Side-chain replacements in a minibinder against a DUF6933 domain-containing protein

The target was a DUF6933 domain-containing protein from Mycoplasmatota.

Target sequence: MYAWHAHFLKRSGKNLLVLMHDLSRFTVVFYGLKKSHIKELYPMISVGVMNAMMDAGIPLDAIGAYVDRRPESFSFNKTKHRTLVARLNKAVEMVDHILGTDGYHPDSIEQRHAGLFCNELLVCEDNYKVCYHPEEKLREYLELLIK

Starting minibinder sequence: GPPRQSAAELRSIAAGVLPILRGERELYAEALFQILRASGLDWTVGLSWSSPEEPASPEDEREALEIAADVVRRMRPEDREELARAMEEVAREQ

Modelled complex:
Amino acid sequence: MYAWHAHFLKRSGKNLLVLMHDLSRFTVVFYGLKKSHIKELYPMISVGVMNAMMDAGIPLDAIGAYVDRRPESFSFNKTKHRTLVARLNKAVEMVDHILGTDGYHPDSIEQRHAGLFCNELLVCEDNYKVCYHPEEKLREYLELLIK
Amino acid sequence: GPPRQSAAELRSIAAGVLPILRGERELYAEALFQILRASGLDWTVGLSWSSPEEPASPEDEREALEIAADVVRRMRPEDREELARAMEEVAREQ
């Protein structure tokens, strides 16, 4: 439930962080990250995830259950999930395109428009046998926390 | 060739590498991202909300060390020497 993957890179002279939720492929985007933001990594990611979920129309009680029950810290591990990594790399390319064509918000690291675009797209896996929208799949998982 | 690292970047890398070498798992996520930010590496990693009381797997410990090693391997020799001094300075302040 709380497992994500992060792709961190520099694009157009600024640090880009794209998070993808392991179970749903839900995407959260941060751009223009500086040392001070990373010093506050835990609240930064928490707020960005919460805001992206709100943008996707996920009910506030489901978001609240997810955020309030999150463990106290982060851990990281070597990625073993090749299908997810491939999807995350495509999301990074889509985000790069969106930030280049639609622009980015210079006064915030949260690029909510880019994440929303990714989360509305259809994701197909297992040779197109399984297809879903990340925002709908995430909502299904989060609703389990309140049932 | 690899780009020259500034003194500020080297200090940030040092501050990230030390918790990883010390096994201070609660600091690994911040340490990792400061290393990536300061070094400019393009990297993908699993990131989870978790209890600091949960033991890390040997694979997770190895990944942390591999990232730190990869950053050092990509540095200019002069910057590697400066990193060693930055690490001693940061360690002394703690």

All structures and effects on binding reported here were computed, not measured.

1. The first design combined R37G and L41A and was predicted to bind far more weakly than the starting sequence, which remained the template. Arg37, in helix 2 of the binder, had rested against target Phe8, Lys34, Lys35 and Ile38, whereas glycine only grazed target Lys10 and Asn15. Binder loop residue 41 made marginal contact with target Phe8 and Leu9 as either leucine or alanine. The likelier cause was therefore Gly37, which removed an interface side chain and may have loosened the helix, although the replacements were not tested separately.

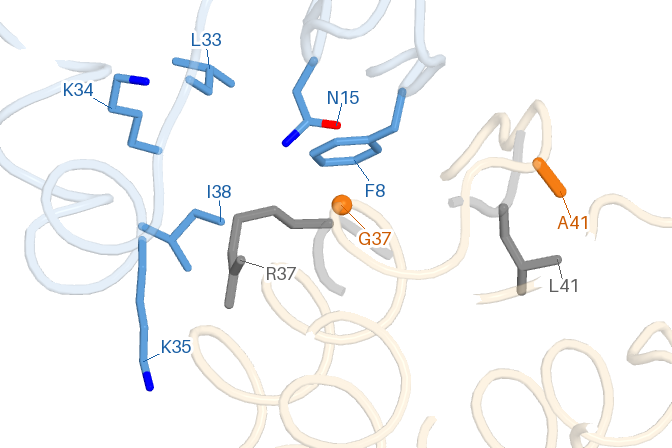
The R37G and L41A design near target Phe8, Lys34, Lys35 and Ile38, with old side chains in gray, new ones in orange and target residues in blue. The close-ups each come from a single predicted structure, whose polar contacts are dashed; the text counts only contacts that most of the models share.

2. The replacement D42L was computed to be strongly affinity-lowering. In the template, binder loop residue Asp42 formed a hydrogen bond with target His7 and lay against target Leu9. The leucine design could not be placed reliably on the target, so its contacts offered no explanation, and the loss could not be assigned to that hydrogen bond. Asp42 was retained.

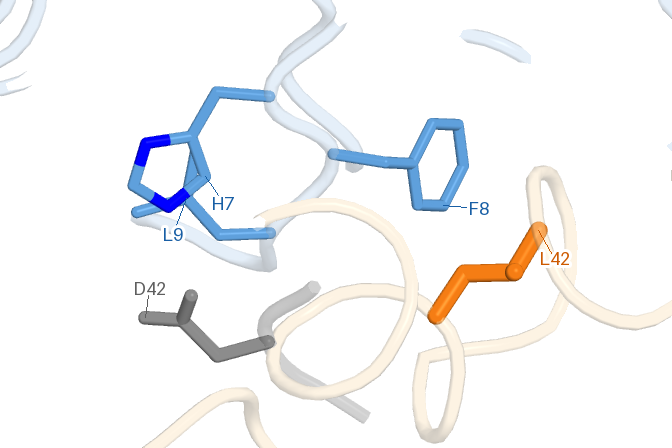
D42L, with the variant laid onto the earlier design's pose, beside target His7, Phe8 and Leu9.

3. Applied to the template, W43T was predicted to benefit binding, and this design became the new template. Residue 43, in the binder's strand, paired with target Phe8 through a backbone hydrogen bond both before and after. Threonine is β-branched and favors strands, so it may have steadied that pairing. Elsewhere, binder Glu9 and Glu30 gained salt bridges to target Lys10 and Lys39, respectively. Binder Phe33 exchanged contact with target Ala6 for target Leu33, and binder Gln34 lost its hydrogen bond to the backbone of target Lys35.

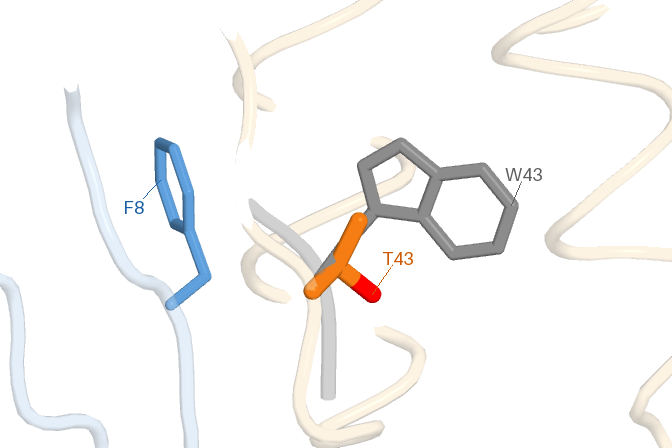
W43T beside target Phe8.

4. Comparison of Q34L with the template gave a large predicted advantage to the template. Both glutamine and leucine at this helix 2 position lay against target Ile38. Neighboring contacts shifted: binder Phe33 lost target Leu33 and Met44, and binder Arg37 traded target Leu33 for Phe8. A polar side chain may suit this site near target Lys35 and Lys39 better, but the direct contact did not explain the size of the loss. The replacement was discarded.

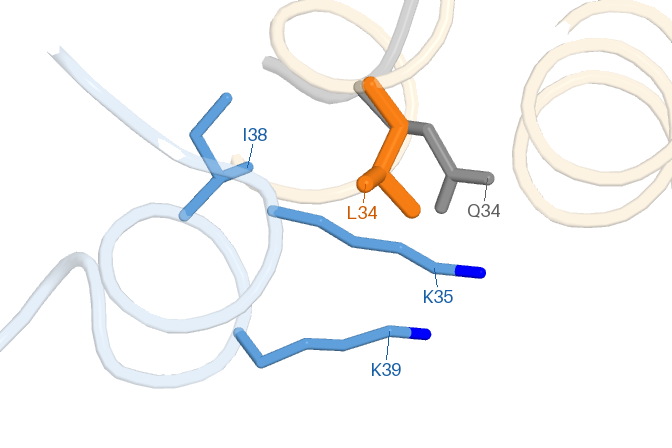
Q34L with target Lys35, Ile38 and Lys39.

5. The design bearing L36I and S51M underperformed the template in predicted binding and was not carried forward. In helix 2, Ile36 kept the contact that leucine had made with target Phe8, while binder loop residue 51 stayed at the fringe of target Pro71 and Ser73. Binder Phe33 lost contact with target Met44, and binder Ala29 with target Phe76. A β-branched residue may have fitted the helix less well, or methionine may have added exposed nonpolar surface; the two effects could not be separated.

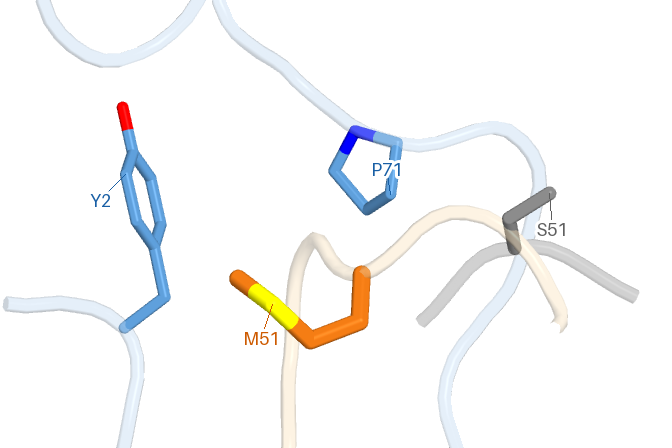
S51M, with the old binder laid onto the new pose, near target Tyr2 and Pro71.

6. With E9Q and Q34R, the modelled interaction with the target was essentially unaffected, and the template was kept. In helix 1, Glu9 had formed a salt bridge with target Lys10, which the neutral glutamine only brushed. Binder Arg34 leaned on target Ile38 as glutamine had. Unless the replacements offset each other, the salt bridge contributed little. Set beside Q34L, the result suggested that position 34 preferred a long side chain with a polar end.

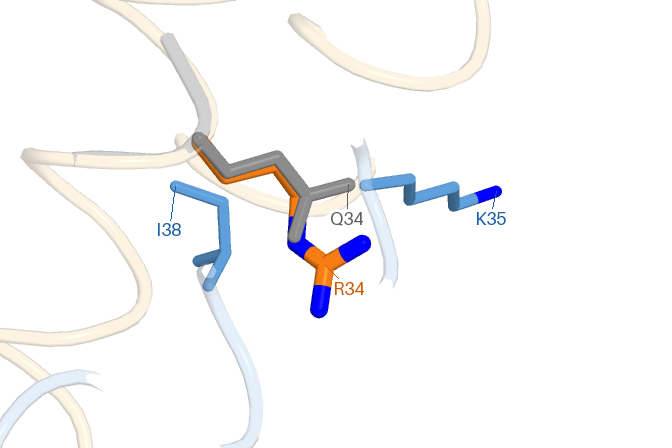
Q34R with target Lys35 and Ile38.

7. S48H was evaluated next, and the design was predicted to bind about as strongly as the template. This binder strand position kept its backbone hydrogen bond with target Ser75, and the histidine added packing against target Ala3 and Ser75. Meanwhile, binder Glu30 lost its salt bridge to target Lys39, and binder Phe33 lost target Leu33 and Met44. The added packing brought no net benefit, and Ser48 stayed in the template.

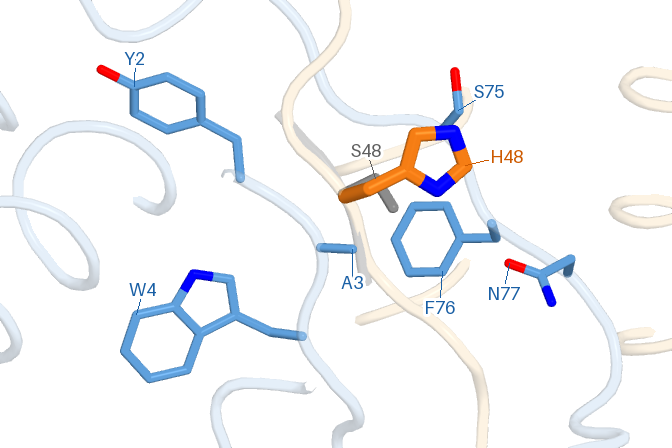
S48H among target Tyr2, Ala3, Trp4, Ser75, Phe76 and Asn77.

8. The pair F33I and T43Q was computed to lower affinity sharply and was rejected. In the template, Phe33 of helix 2 sat in a hydrophobic patch formed by target Phe8, Leu33, Ile38, Leu41, Met44 and Phe76, and strand residue Thr43 paired with the backbone of target Phe8. No dependable model of the new complex was obtained. Isoleucine plausibly could not fill the space of the aromatic ring, but a contribution from Gln43 could not be excluded.

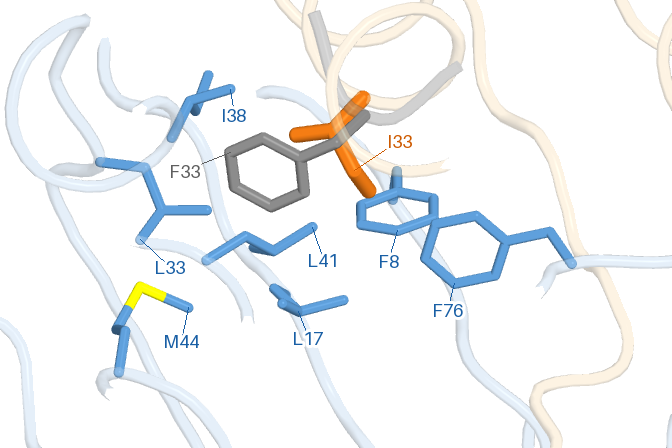
F33I with target Phe8, Leu17, Leu33, Ile38, Leu41, Met44 and Phe76.

9. Introduced together, R37L and S50V were predicted to be beneficial for binding, and both entered the template. Arg37 in helix 2 had hydrogen-bonded to target Asn15 and extended along target Leu33, Lys34 and Lys35. Leucine gave up those hydrogen bonds and settled against target Phe8, Asn15, Leu33 and Ile38. In the binder strand, Val50 preserved serine's backbone pairing with target Ser73 and added packing against target Ser73, Phe74 and Ser75. Both replacements supplied nonpolar contact, and R37L also removed a positive charge from beside target lysines, so either could have produced the gain.

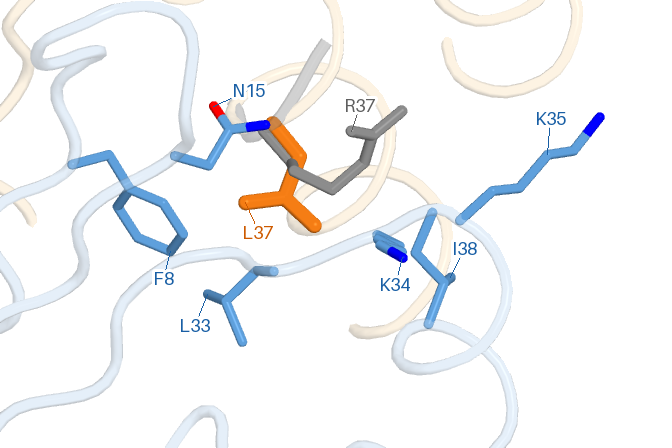
R37L with target Phe8, Asn15, Leu33, Lys34, Lys35 and Ile38.

10. S48R against the template was a tie in predicted binding, and serine was retained. Arginine maintained the strand's backbone hydrogen bond with target Ser75 and added no contact of its own. Together with the histidine result, this suggested that binder position 48 contributed mainly through its backbone.

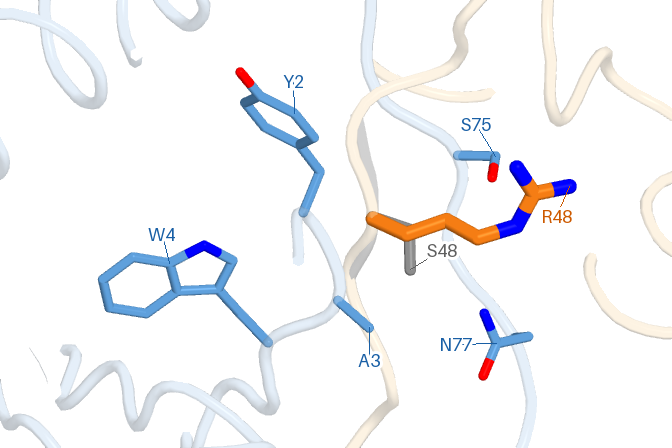
S48R near target Tyr2, Ala3, Trp4, Ser75 and Asn77.

11. The design bearing D42Y and W49L fell far below the template in computed binding and was dropped. Trp49, on the binder strand, had filled a largely hydrophobic pocket lined by target Tyr2, Trp4, Tyr42, Ile45, Val49, Tyr66, Arg70, Pro71 and Phe74. Leucine kept the backbone hydrogen bond to target Tyr2 but no longer reached target Trp4, Tyr42, Ile45, Val49 or Tyr66. In the binder loop, tyrosine at position 42 still touched target His7 but lost the hydrogen bond to it and the contact with target Leu9. The underfilled pocket was a plausible cause, although D42L had shown that a change at position 42 alone could be very costly.

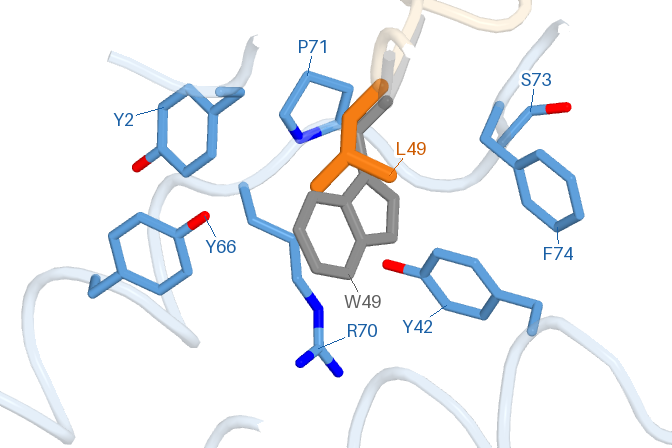
W49L with target Tyr2, Tyr42, Tyr66, Arg70, Pro71, Ser73 and Phe74.

12. Under L32V, the predicted interaction was about the same, and the template did not change. Valine at this helix 2 position still met target Phe76, as leucine had, although binder Leu36 lost its own contact with that ring. The smaller hydrophobic side chain appeared sufficient here.

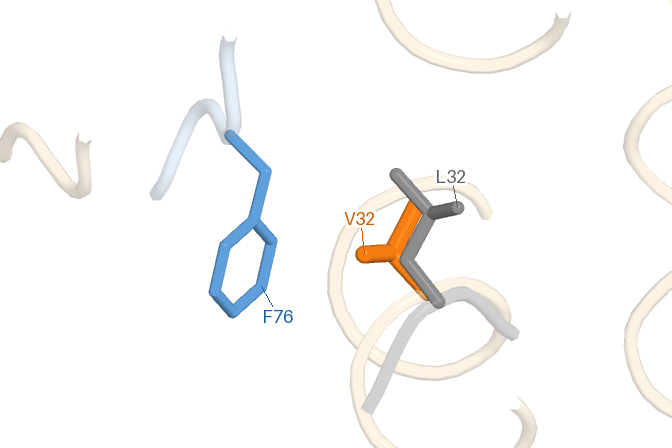
L32V beside target Phe76.

13. L32V was then evaluated with P55A, and this design was predicted to bind more strongly than the template. Binder Val32 again preserved the contact with target Phe76. Pro55, in helix 3, had made no persistent target contact, and alanine only skimmed target Ser73 and Phe74, but binder Asp60 gained a hydrogen bond to target Ser75. Because L32V alone had been neutral, the gain pointed to P55A, by itself or in concert with Val32. Removing the rigid proline may have let this part of the binder sit better against the target. Both replacements were carried forward.

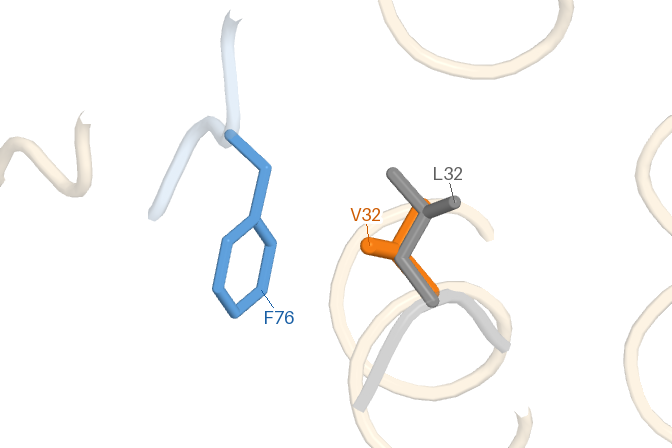
L32V in the design that also carried P55A, beside target Phe76.

14. T43V was classed as affinity-preserving in the calculation, and Thr43 was kept. The backbone hydrogen bond between this binder strand residue and target Phe8 persisted. Valine has nearly the shape of threonine, with a methyl group in place of the hydroxyl. The tie was thus consistent with a preference for a small β-branched residue, with no need for the hydroxyl.

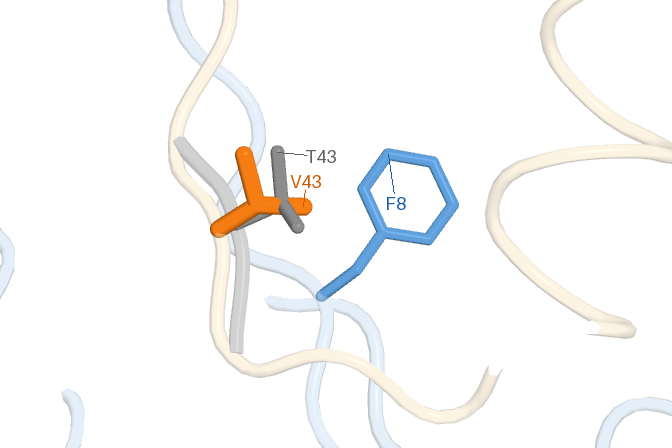
T43V beside target Phe8.

15. Applied to the template, D42T and S48A were predicted to be neutral for binding and were not adopted. In the binder loop, Thr42 stayed against target Leu9 but lost aspartate's hydrogen bond and packing with target His7. In the strand, Ala48 retained the backbone pairing with target Ser75. The His7 hydrogen bond from position 42 therefore appeared dispensable, and the poor designs with leucine or tyrosine there may instead have reflected bulk or hydrophobicity.

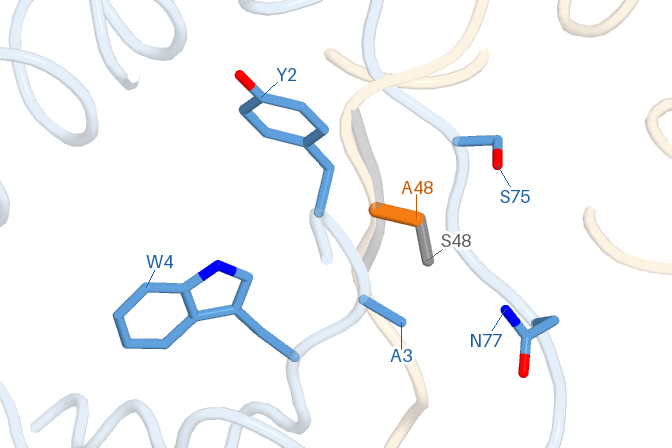
S48A near target Tyr2, Ala3, Trp4, Ser75 and Asn77.

16. Between I67E and the template, the predicted advantage lay with the template, which was retained. Ile67, in helix 4 of the binder, had packed against target Phe76 and Asn77. Glutamate left the aromatic ring and made only glancing contact with target Asn77 and Lys78, forming no salt bridge with the lysine. Binder Asp70 did gain one, while binder Glu30 lost its bridge to target Lys39. A charged side chain was probably a poor substitute for nonpolar cover on target Phe76.

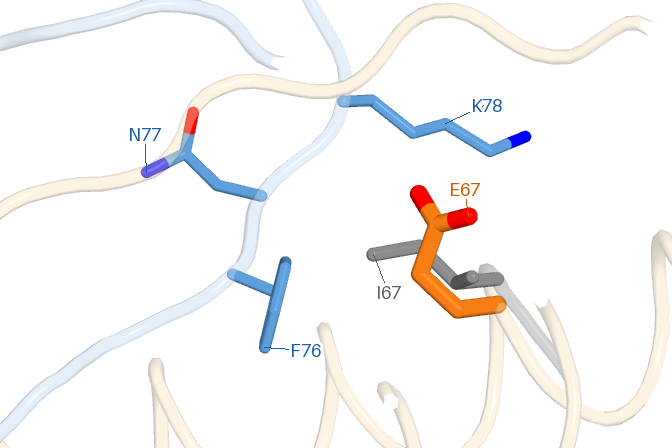
I67E with target Phe76, Asn77 and Lys78.

17. The design bearing F33L and I67M underperformed the template in modelled binding, and neither replacement was kept. In helix 2, leucine retained the contacts of binder Phe33 with target Phe8, Ile38, Leu41 and Phe76 but did not reach target Met44. In helix 4, Met67 touched target Phe76 and Asn77 just as isoleucine had. Leucine may have filled the hydrophobic patch less completely than the ring, although the greater flexibility of methionine could also have carried a cost.

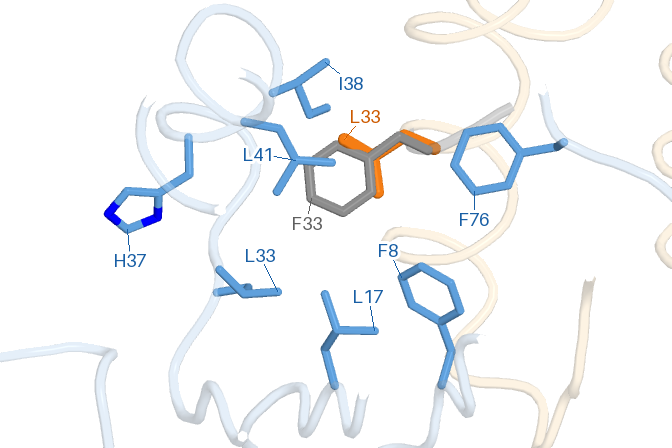
F33L with target Phe8, Leu17, Leu33, His37, Ile38, Leu41 and Phe76.

The best design overall was design 13, which carried L32V, R37L, W43T, S50V and P55A. It ranked far above the starting sequence in predicted binding, and its interface was modelled with confidence.

Final sequence: GPPRQSAAELRSIAAGVLPILRGERELYAEAVFQILLASGLDTTVGLSWVSPEEAASPEDEREALEIAADVVRRMRPEDREELARAMEEVAREQ

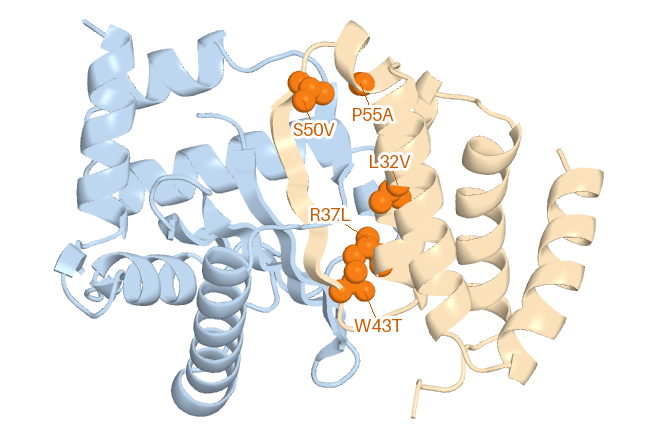
The whole final complex, with the target in pale blue, the binder in pale orange and the side chains that differ from the start as orange spheres.

The predictions favored a binder whose strand, residues 43 to 50, formed backbone hydrogen bonds with target Tyr2, Trp4, Ala6 and Phe8 on one side and Ser73, Ser75 and Asn77 on the other. Large aromatic side chains appeared to anchor this arrangement: binder Trp49 in the pocket around target Trp4, Tyr42 and Ile45, and binder Phe33 in the patch around target Phe8, Ile38 and Phe76. Around these, the preferred binder had nonpolar side chains, namely Leu36, Leu37, Val50, Ile67 and either leucine or valine at 32. It also had threonine or valine at 43, a long polar residue at 34, a small polar residue at 42 and alanine rather than proline at 55. Position 48 tolerated small, large and charged side chains.

The predictions disfavored leucine at binder positions 34 and 42 and glutamate at 67. On the less certain evidence of paired replacements, they also argued against aliphatic substitutes for Phe33 or Trp49, glycine at 37 and tyrosine at 42.